Designing a nanobody against an actinomycete ester cyclase

The chemical problem at this site was how to cover a largely nonpolar surface while satisfying the polar groups scattered through it. The target, an ester cyclase from Actinomycetes, presents strands rich in valine, isoleucine and phenylalanine, mixed with histidines, acidic side chains and backbone groups that need hydrogen-bond partners. All structures and binding outcomes here were computed, and none was measured.

Target sequence: MKQPNGVAQIGEFRRAVPDYDVVHEDFVVGEDRVAVRNTVSGTHQGAFLGFEPTGRRITMRTLDIHQVRDGRIVATWHLEDYGGLLAQLSAPAGAAVPGAWA

Starting nanobody: QVQLVESGGGLVQAGGSLRLSCAASGSIFRINMMGWYRQAPGKERELVAAIISNGSAEYADSVKGRFTISRDNAKNTVYLQMNSLKPEDTAVYYCNFLRLSPFLPPSERGGYWGKGTPVTVSS

Here is the predicted structure of the unmutated complex.
Amino acid sequence: MKQPNGVAQIGEFRRAVPDYDVVHEDFVVGEDRVAVRNTVSGTHQGAFLGFEPTGRRITMRTLDIHQVRDGRIVATWHLEDYGGLLAQLSAPAGAAVPGAWA
Amino acid sequence: QVQLVESGGGLVQAGGSLRLSCAASGSIFRINMMGWYRQAPGKERELVAAIISNGSAEYADSVKGRFTISRDNAKNTVYLQMNSLKPEDTAVYYCNFLRLSPFLPPSERGGYWGKGTPVTVSS
């Protein structure tokens, strides 16, 4: 099994989980920044990070910090909890796995 | 994709009040940031106030305590209540809209602008 490289890949995820949905848990507004905390869910329907499609429902925690200038996002720092996702994909079918916010 | 319609500008004497509105329509993502910018003659456009979907807001120092931004998520409309207006608040006020999706590239996150609504504060 190919090990994931730990780098966030937005396009690859969207292809692998095309029915994804986002629950927006929290927002923080700063002077030129917006931070967003999310839970992403969907069905694992495509190859992703060395896994063949499993058909399982998955969840993934994400964080973004956006820098905003003159009404446009000019940078985004994006983090995905691939560790939690990999634990889900590696577990026996139906097992509960970590992926929830503390 | 997103259309923004501003209203509420006009002429007012110093010390007066105005309320601006901006209605957004089109491809609205639930998590968004809307805001007001202004541009006075000969100056760069500057942020006045911004508000995100959960009601959290940020203000320019020059308007804190005088201006209040609010939103109605059901109507995708933001409001700017401007009190204790000063001649230096004279500008064209523009509405702005951004999508805050975790899975959009920067080019798809917005920067949509309204046409602006002029505000003149006479002394």

Numbering runs sequentially along each chain, without an antibody scheme. Target residues are labelled as such, and all others are the binder's. Each variant was built on and compared with the template, meaning the best design up to that point.

In the starting model, CDR3 made most of the contacts. F103 sat among target I10, F13, Y20, V22 and V40, while L98 lay against target V68, R72 and I73. CDR2 covered target F27 and V29, and R30 in CDR1 formed a salt bridge with target D21.

1. Grafting E58->K onto the starting design left its predicted grip about the same, so it was not kept. This CDR2 glutamate had rested against target V29, and the lysine reached both V29 and F27 of the target. Tolerance of a charge reversal suggests that the contact relied on the side chain's nonpolar stem.

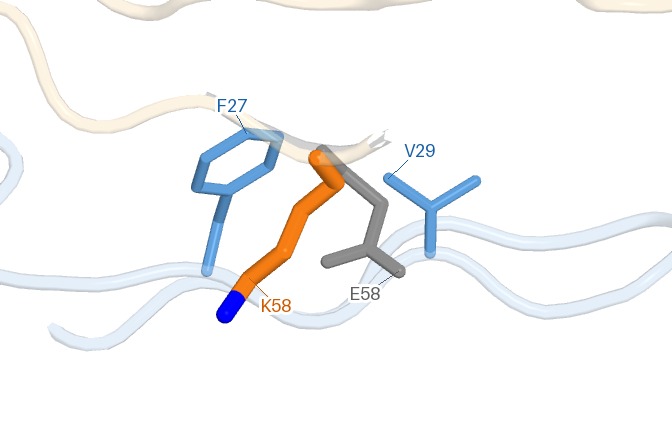
E58->K near target F27 and V29, with the old binder overlaid on the new pose, the old side chain gray, the new one orange and target residues blue. Here and below, any dashes link polar atoms that lie close in one sampled model; a bond that most other predictions lack is treated as absent in the text.

2. With L98->H, binding was expected to decrease, and the template stayed. The CDR3 leucine had packed against target V68, R72 and I73, whereas histidine only grazed target G71. Hydrogen bonds from N96 and R109 to the target also disappeared. A polar ring probably suited this greasy patch poorly.

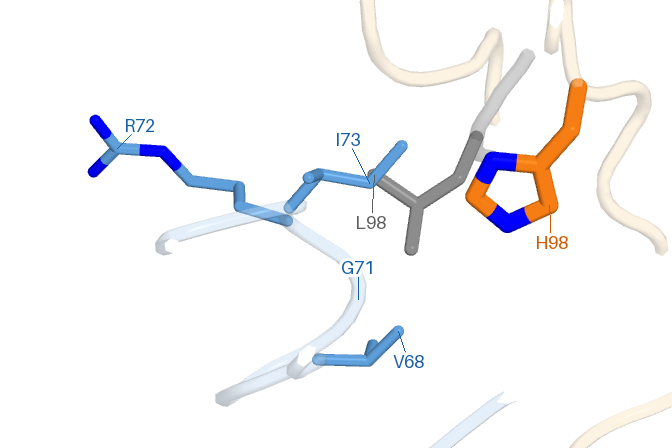
L98->H with target V68, G71, R72 and I73.

3. Given I31->A, N32->H and P102->T, predicted binding rose, and this became the template. In CDR1, contact with target H24 passed from position 31 to the new H32. In CDR3, proline had touched target V22 and H78, while threonine lay against target T76 and H78, and L100 gained target V34. Threonine plausibly suits those polar neighbors, but no substitution can be credited separately.

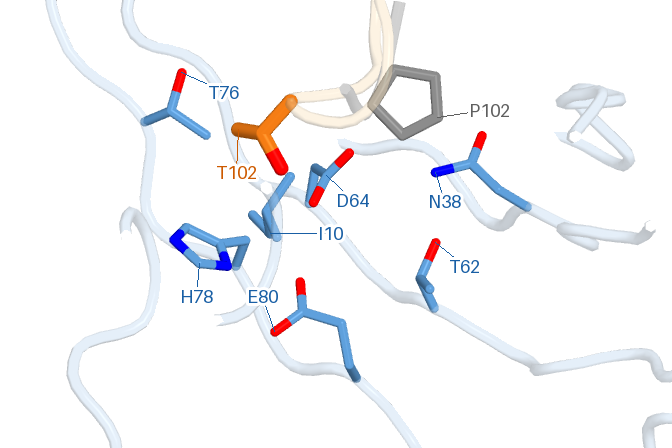
P102->T among target I10, N38, T62, D64, T76, H78 and E80.

4. According to the model, N54->H, A57->F and Y112->E together decreased binding, and they were dropped. N54 in CDR2 gave up its hydrogen bond to the backbone of target E25, with histidine leaning on target V23 instead. Position 57 still only brushed target F27, and 112 had no stable contact either way. The lost bond is a plausible cause.

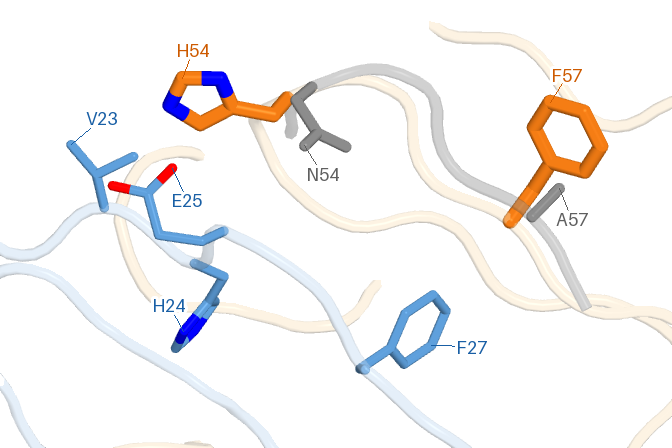
N54->H and A57->F near target V23, H24, E25 and F27.

5. The predicted consequence of T102->S with G111->L was much weaker binding, so neither was retained. Serine hydrogen-bonded to target D64 and kept target H78 but lost target T76. Leucine pressed on target G71 and R72, which the CDR3 glycine had only skimmed, and N96 lost its bond to the backbone of target G71. Either the missing methyl or the added bulk could have unsettled the loop.

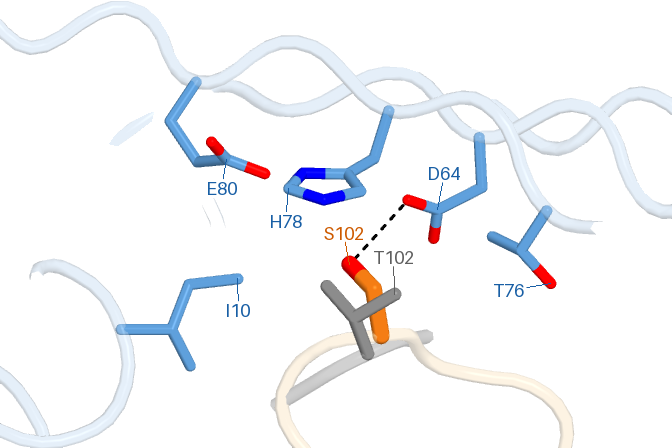
T102->S with target I10, D64, T76, H78 and E80.

6. Grafting S107->D onto the template improved its predicted grip, and it was carried forward. Neither residue at this CDR3 position made steady contact with the target, and N96 lost its hydrogen bond to target G71. The contacts do not explain the gain.

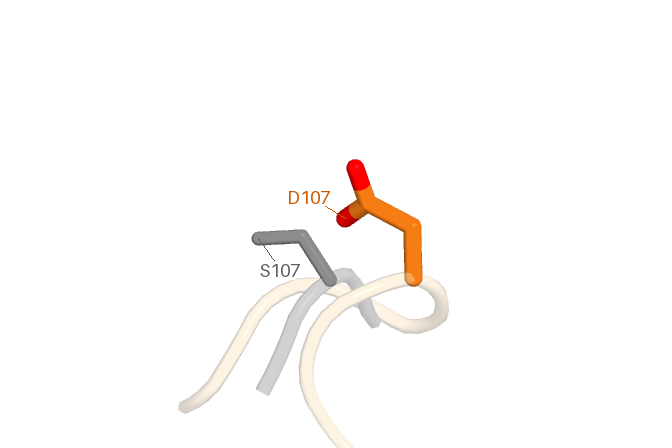
S107->D, with no target residue close enough to draw.

7. Once I52->V and L98->M were introduced, binding was expected to fall sharply, and the template stood. The shorter valine in CDR2 kept target H24 and F27 but lost target D26. Methionine kept target V68 but exchanged target R72 and I73 for G71. Both changes were chemically conservative, so shape may have mattered, though their effects were not separated.

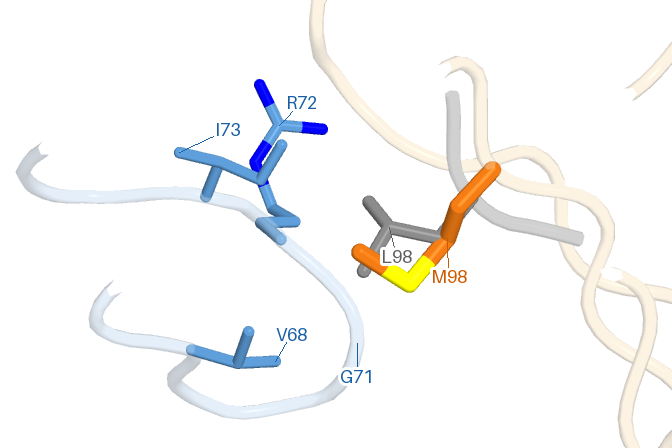
L98->M with target V68, G71, R72 and I73.

8. Predicted binding dropped with A50->N and T102->I, which were discarded. A50 in CDR2 had packed against target F27, and the more polar asparagine made no lasting contact. Isoleucine added target I10 to the threonine's partners, but the pose shifted, with M33 leaving target F27 and I52 leaving target H24. One local gain thus came with losses elsewhere.

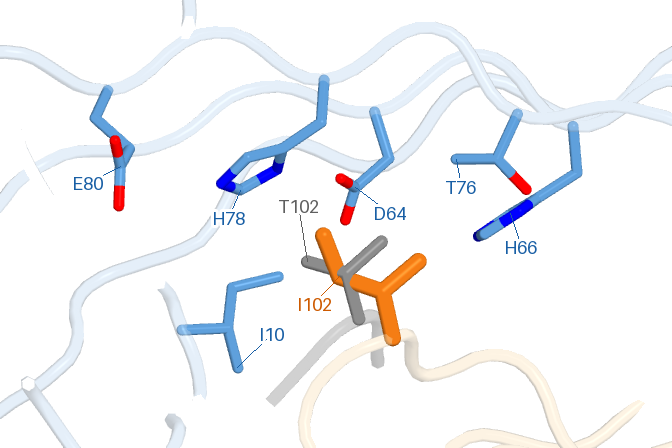
T102->I with target I10, D64, H66, T76, H78 and E80.

9. In the model, H32->V left binding essentially unaffected, and histidine was kept. Both residues only brushed target H24, suggesting that this CDR1 position contributed little directly. L100 lost contact with target V36 and a backbone hydrogen bond to target H66, without an evident penalty.

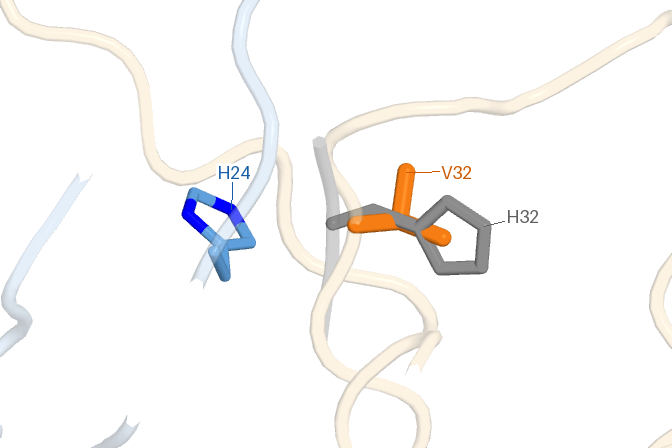
H32->V beside target H24.

10. The computed result of F29->Y, E58->Y and G111->Y was weakened binding, so the template was unchanged. Position 29 in CDR1 stayed off the target, Y58 covered the same target F27 and V29 as glutamate, and Y111 settled against target R72. Meanwhile L47 lost target V29 and A50 lost target F27. The new rings may have displaced existing packing.

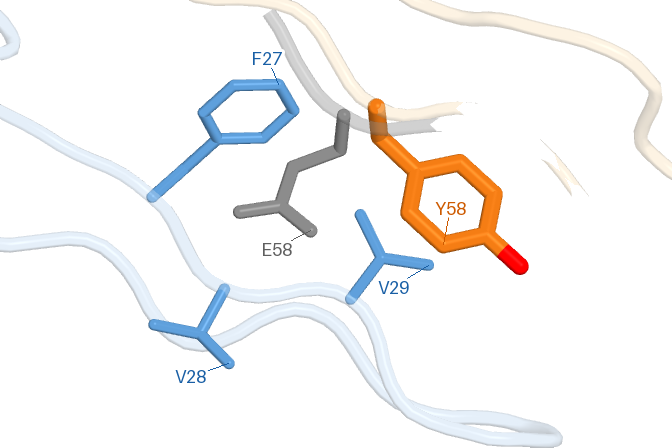
E58->Y with target F27, V28 and V29.

11. Putting F29->L into the template loosened its predicted grip, and it was not adopted. Neither residue held a contact with the target, and the only gain was R30 packing against target D21. The interface offers no clear explanation, although phenylalanine may have supported CDR1 from within.

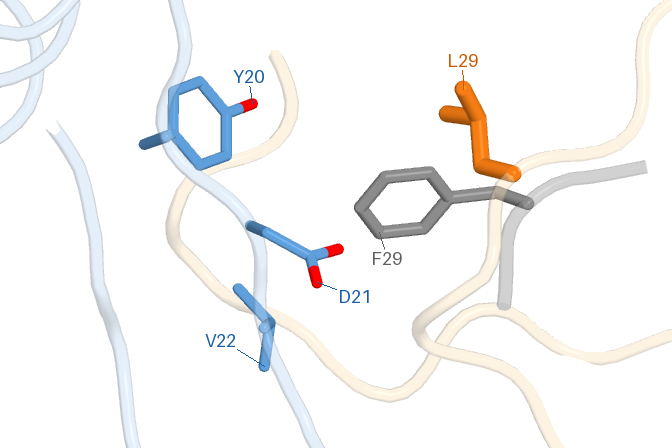
F29->L, with target Y20, D21 and V22.

12. With L100->F and S101->T in CDR3, binding was expected to decrease greatly, and both were left behind. Phenylalanine kept the leucine's contacts with target V34, V36 and H66 and extended to target V68 and I73, which L98 then lost. Threonine only grazed target V22, where serine had packed. The larger ring seems to have competed with its own neighbor for space.

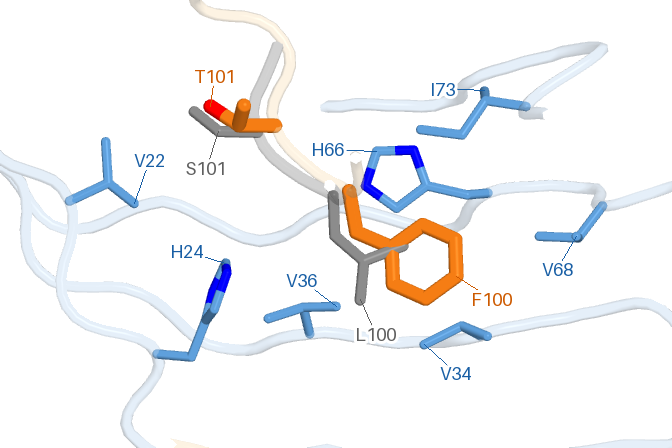
L100->F and S101->T with target V22, H24, V34, V36, H66, V68 and I73.

13. Given A31->P, N96->W and L98->G, predicted binding stayed about level, and the template remained. Position 31 moved from target H24 to light contact with target D21, V22 and V23. Neither W96 nor G98 engaged the target steadily, so the leucine's packing was gone. M33 gained target H24, and framework contacts around target D70 rearranged. These changes may have compensated, and they show that L98 was dispensable in at least one modelled combination.

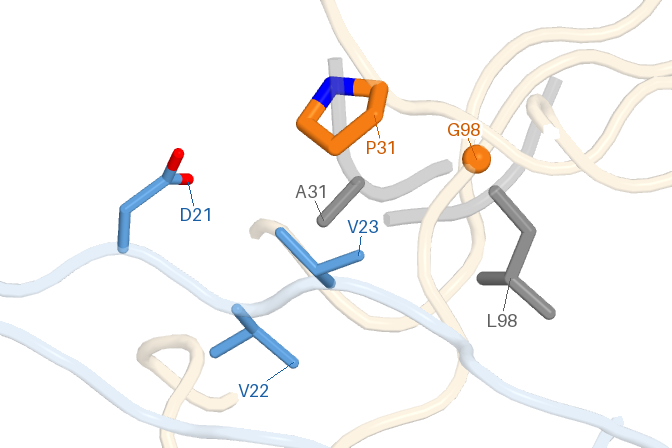
L98->G and A31->P, with target D21, V22 and V23 drawn and the old binder overlaid on the new pose.

14. According to the model, L100->F alone decreased binding severely, and leucine stayed. The ring again spread onto target V68 and I73, while L98 lost target V68 and S56 lost target F27. Its backbone hydrogen bond switched from target H66 to target H24. This substitution was therefore sufficient for a loss like that of variant 12, probably through crowding.

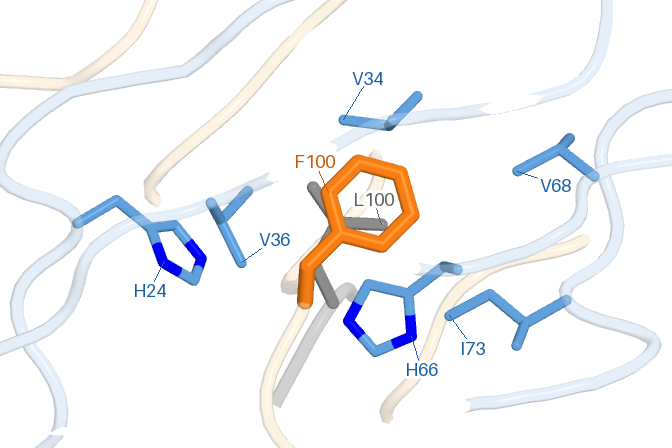
L100->F with target H24, V34, V36, H66, V68 and I73.

15. The predicted consequence of I52->Y with F103->Y was far weaker binding, and the pair was dropped. No reliable pose emerged, so the new contacts are unknown. I52 had fitted against target H24, D26 and F27, and F103 had occupied a mostly nonpolar pocket including target I10, F13, V40 and M60. Extra bulk at 52 or a buried hydroxyl at 103 could each be responsible.

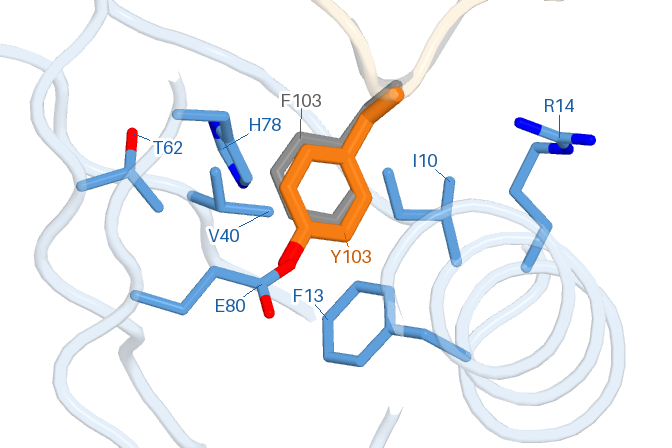
F103->Y with target I10, F13, R14, V40, T62, H78 and E80.

16. Grafting A31->N, H32->N and M33->F into CDR1 loosened the predicted grip, so the template was retained. N31 left target H24 and hydrogen-bonded to target D21 and the backbone of target V22, while position 32 still only skimmed target H24. F33 kept target F27 but lost the methionine's contact with target V34. Exposed hydrogen bonds compete with water and may not have repaid the lost packing.

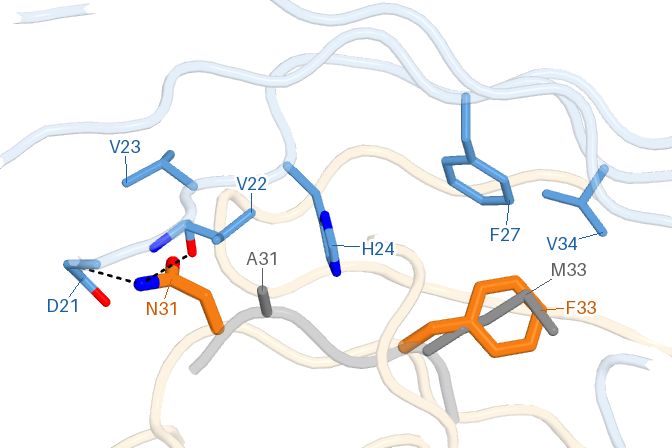
A31->N and M33->F with target D21, V22, V23, H24, F27 and V34.

17. With S56->P, L98->D and T102->I, binding was expected to fall steeply, and none was kept. The model could not place the binder confidently. Previously, S56 in CDR2 had touched target F27, L98 had covered target V68 and I73, and T102 had met target T76 and H78. A carboxylate on the nonpolar patch is a reasonable suspect, but the backbone restriction from proline or the isoleucine could also have contributed.

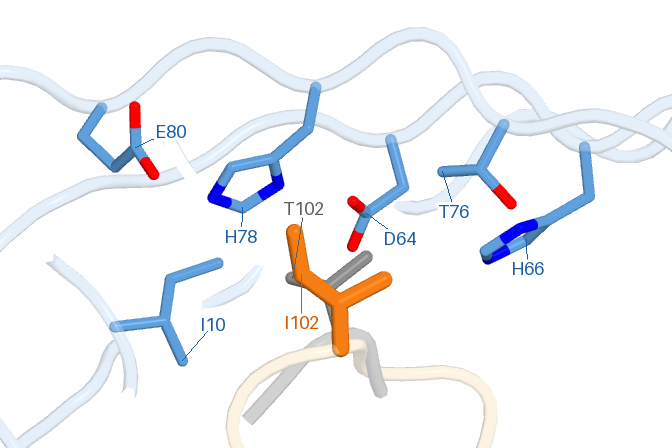
T102->I with target I10, D64, H66, T76, H78 and E80.

18. Predicted binding rose with R30->S and L104->V, and this became the template. R30 by then only grazed target D21, and serine made no steady contact. Position 104 in CDR3 remained in light contact with target R14 and Y20. F103 lost packing against target Y20, but new backbone hydrogen bonds linked L100 to target H24 and N38, and T102 to target D64. The smaller side chains may have let CDR3 seat better, though neither was tested alone.

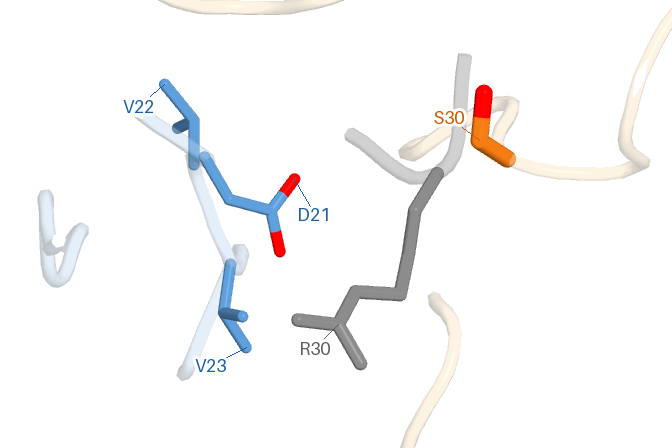
R30->S near target D21, V22 and V23.

19. In the model, N54->Y decreased binding, and asparagine was kept. Like histidine in variant 4, tyrosine traded the hydrogen bond to the backbone of target E25 for packing against target V23. Seeing this with a single substitution supports the inference that the small amide's bond was worth more than a ring's contact.

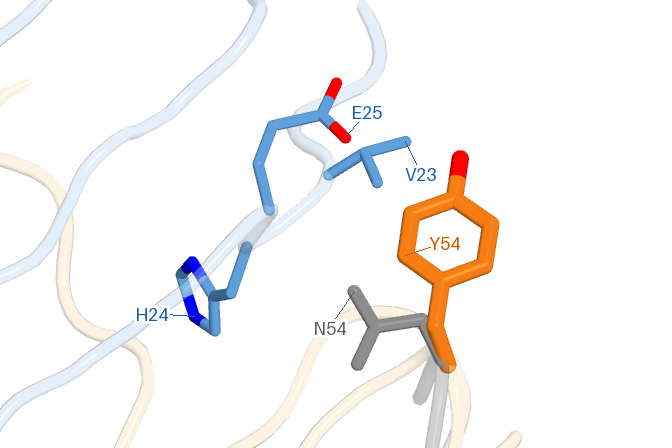
N54->Y with target V23, H24 and E25.

The best design overall was variant 18, carrying R30->S, I31->A, N32->H, P102->T, L104->V and S107->D. It had a confidently modelled interface and was predicted to bind far better than the start.

Final sequence: QVQLVESGGGLVQAGGSLRLSCAASGSIFSAHMMGWYRQAPGKERELVAAIISNGSAEYADSVKGRFTISRDNAKNTVYLQMNSLKPEDTAVYYCNFLRLSTFVPPDERGGYWGKGTPVTVSS

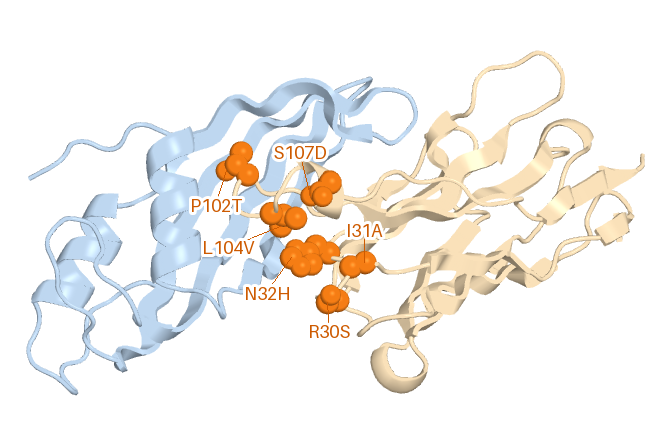
The final complex, with the target pale blue, the binder pale orange and side chains that differ from the start as orange spheres.

For this target, the predictions favor a closely fitted CDR3 that combines nonpolar packing with backbone hydrogen bonds. That means phenylalanine at 103 in the pocket of target I10, F13, V40 and M60, threonine at 102 beside target T76 and H78, and leucine at 100 against target V36 and H66. Leucine at 98 suited target V68 and I73, although one combination did without it. The evidence at 102 and 103 comes only from grouped substitutions.

Around this core, the models favor nonpolar M33, A50 and I52 against target F27, and asparagine at 54 to bond to the backbone of target E25. Framework R45 and W113 met target D70, but were never varied. Position 58 tolerated either charge and 32 tolerated valine, while F29 and D107 were preferred despite lacking direct contacts.

The predictions argue against phenylalanine at 100, rings at 54 and histidine at 98. More tentatively, they disfavor aspartate at 98 and bulk at 111. A larger side chain that touched more of the target often did so while its neighbors lost contact.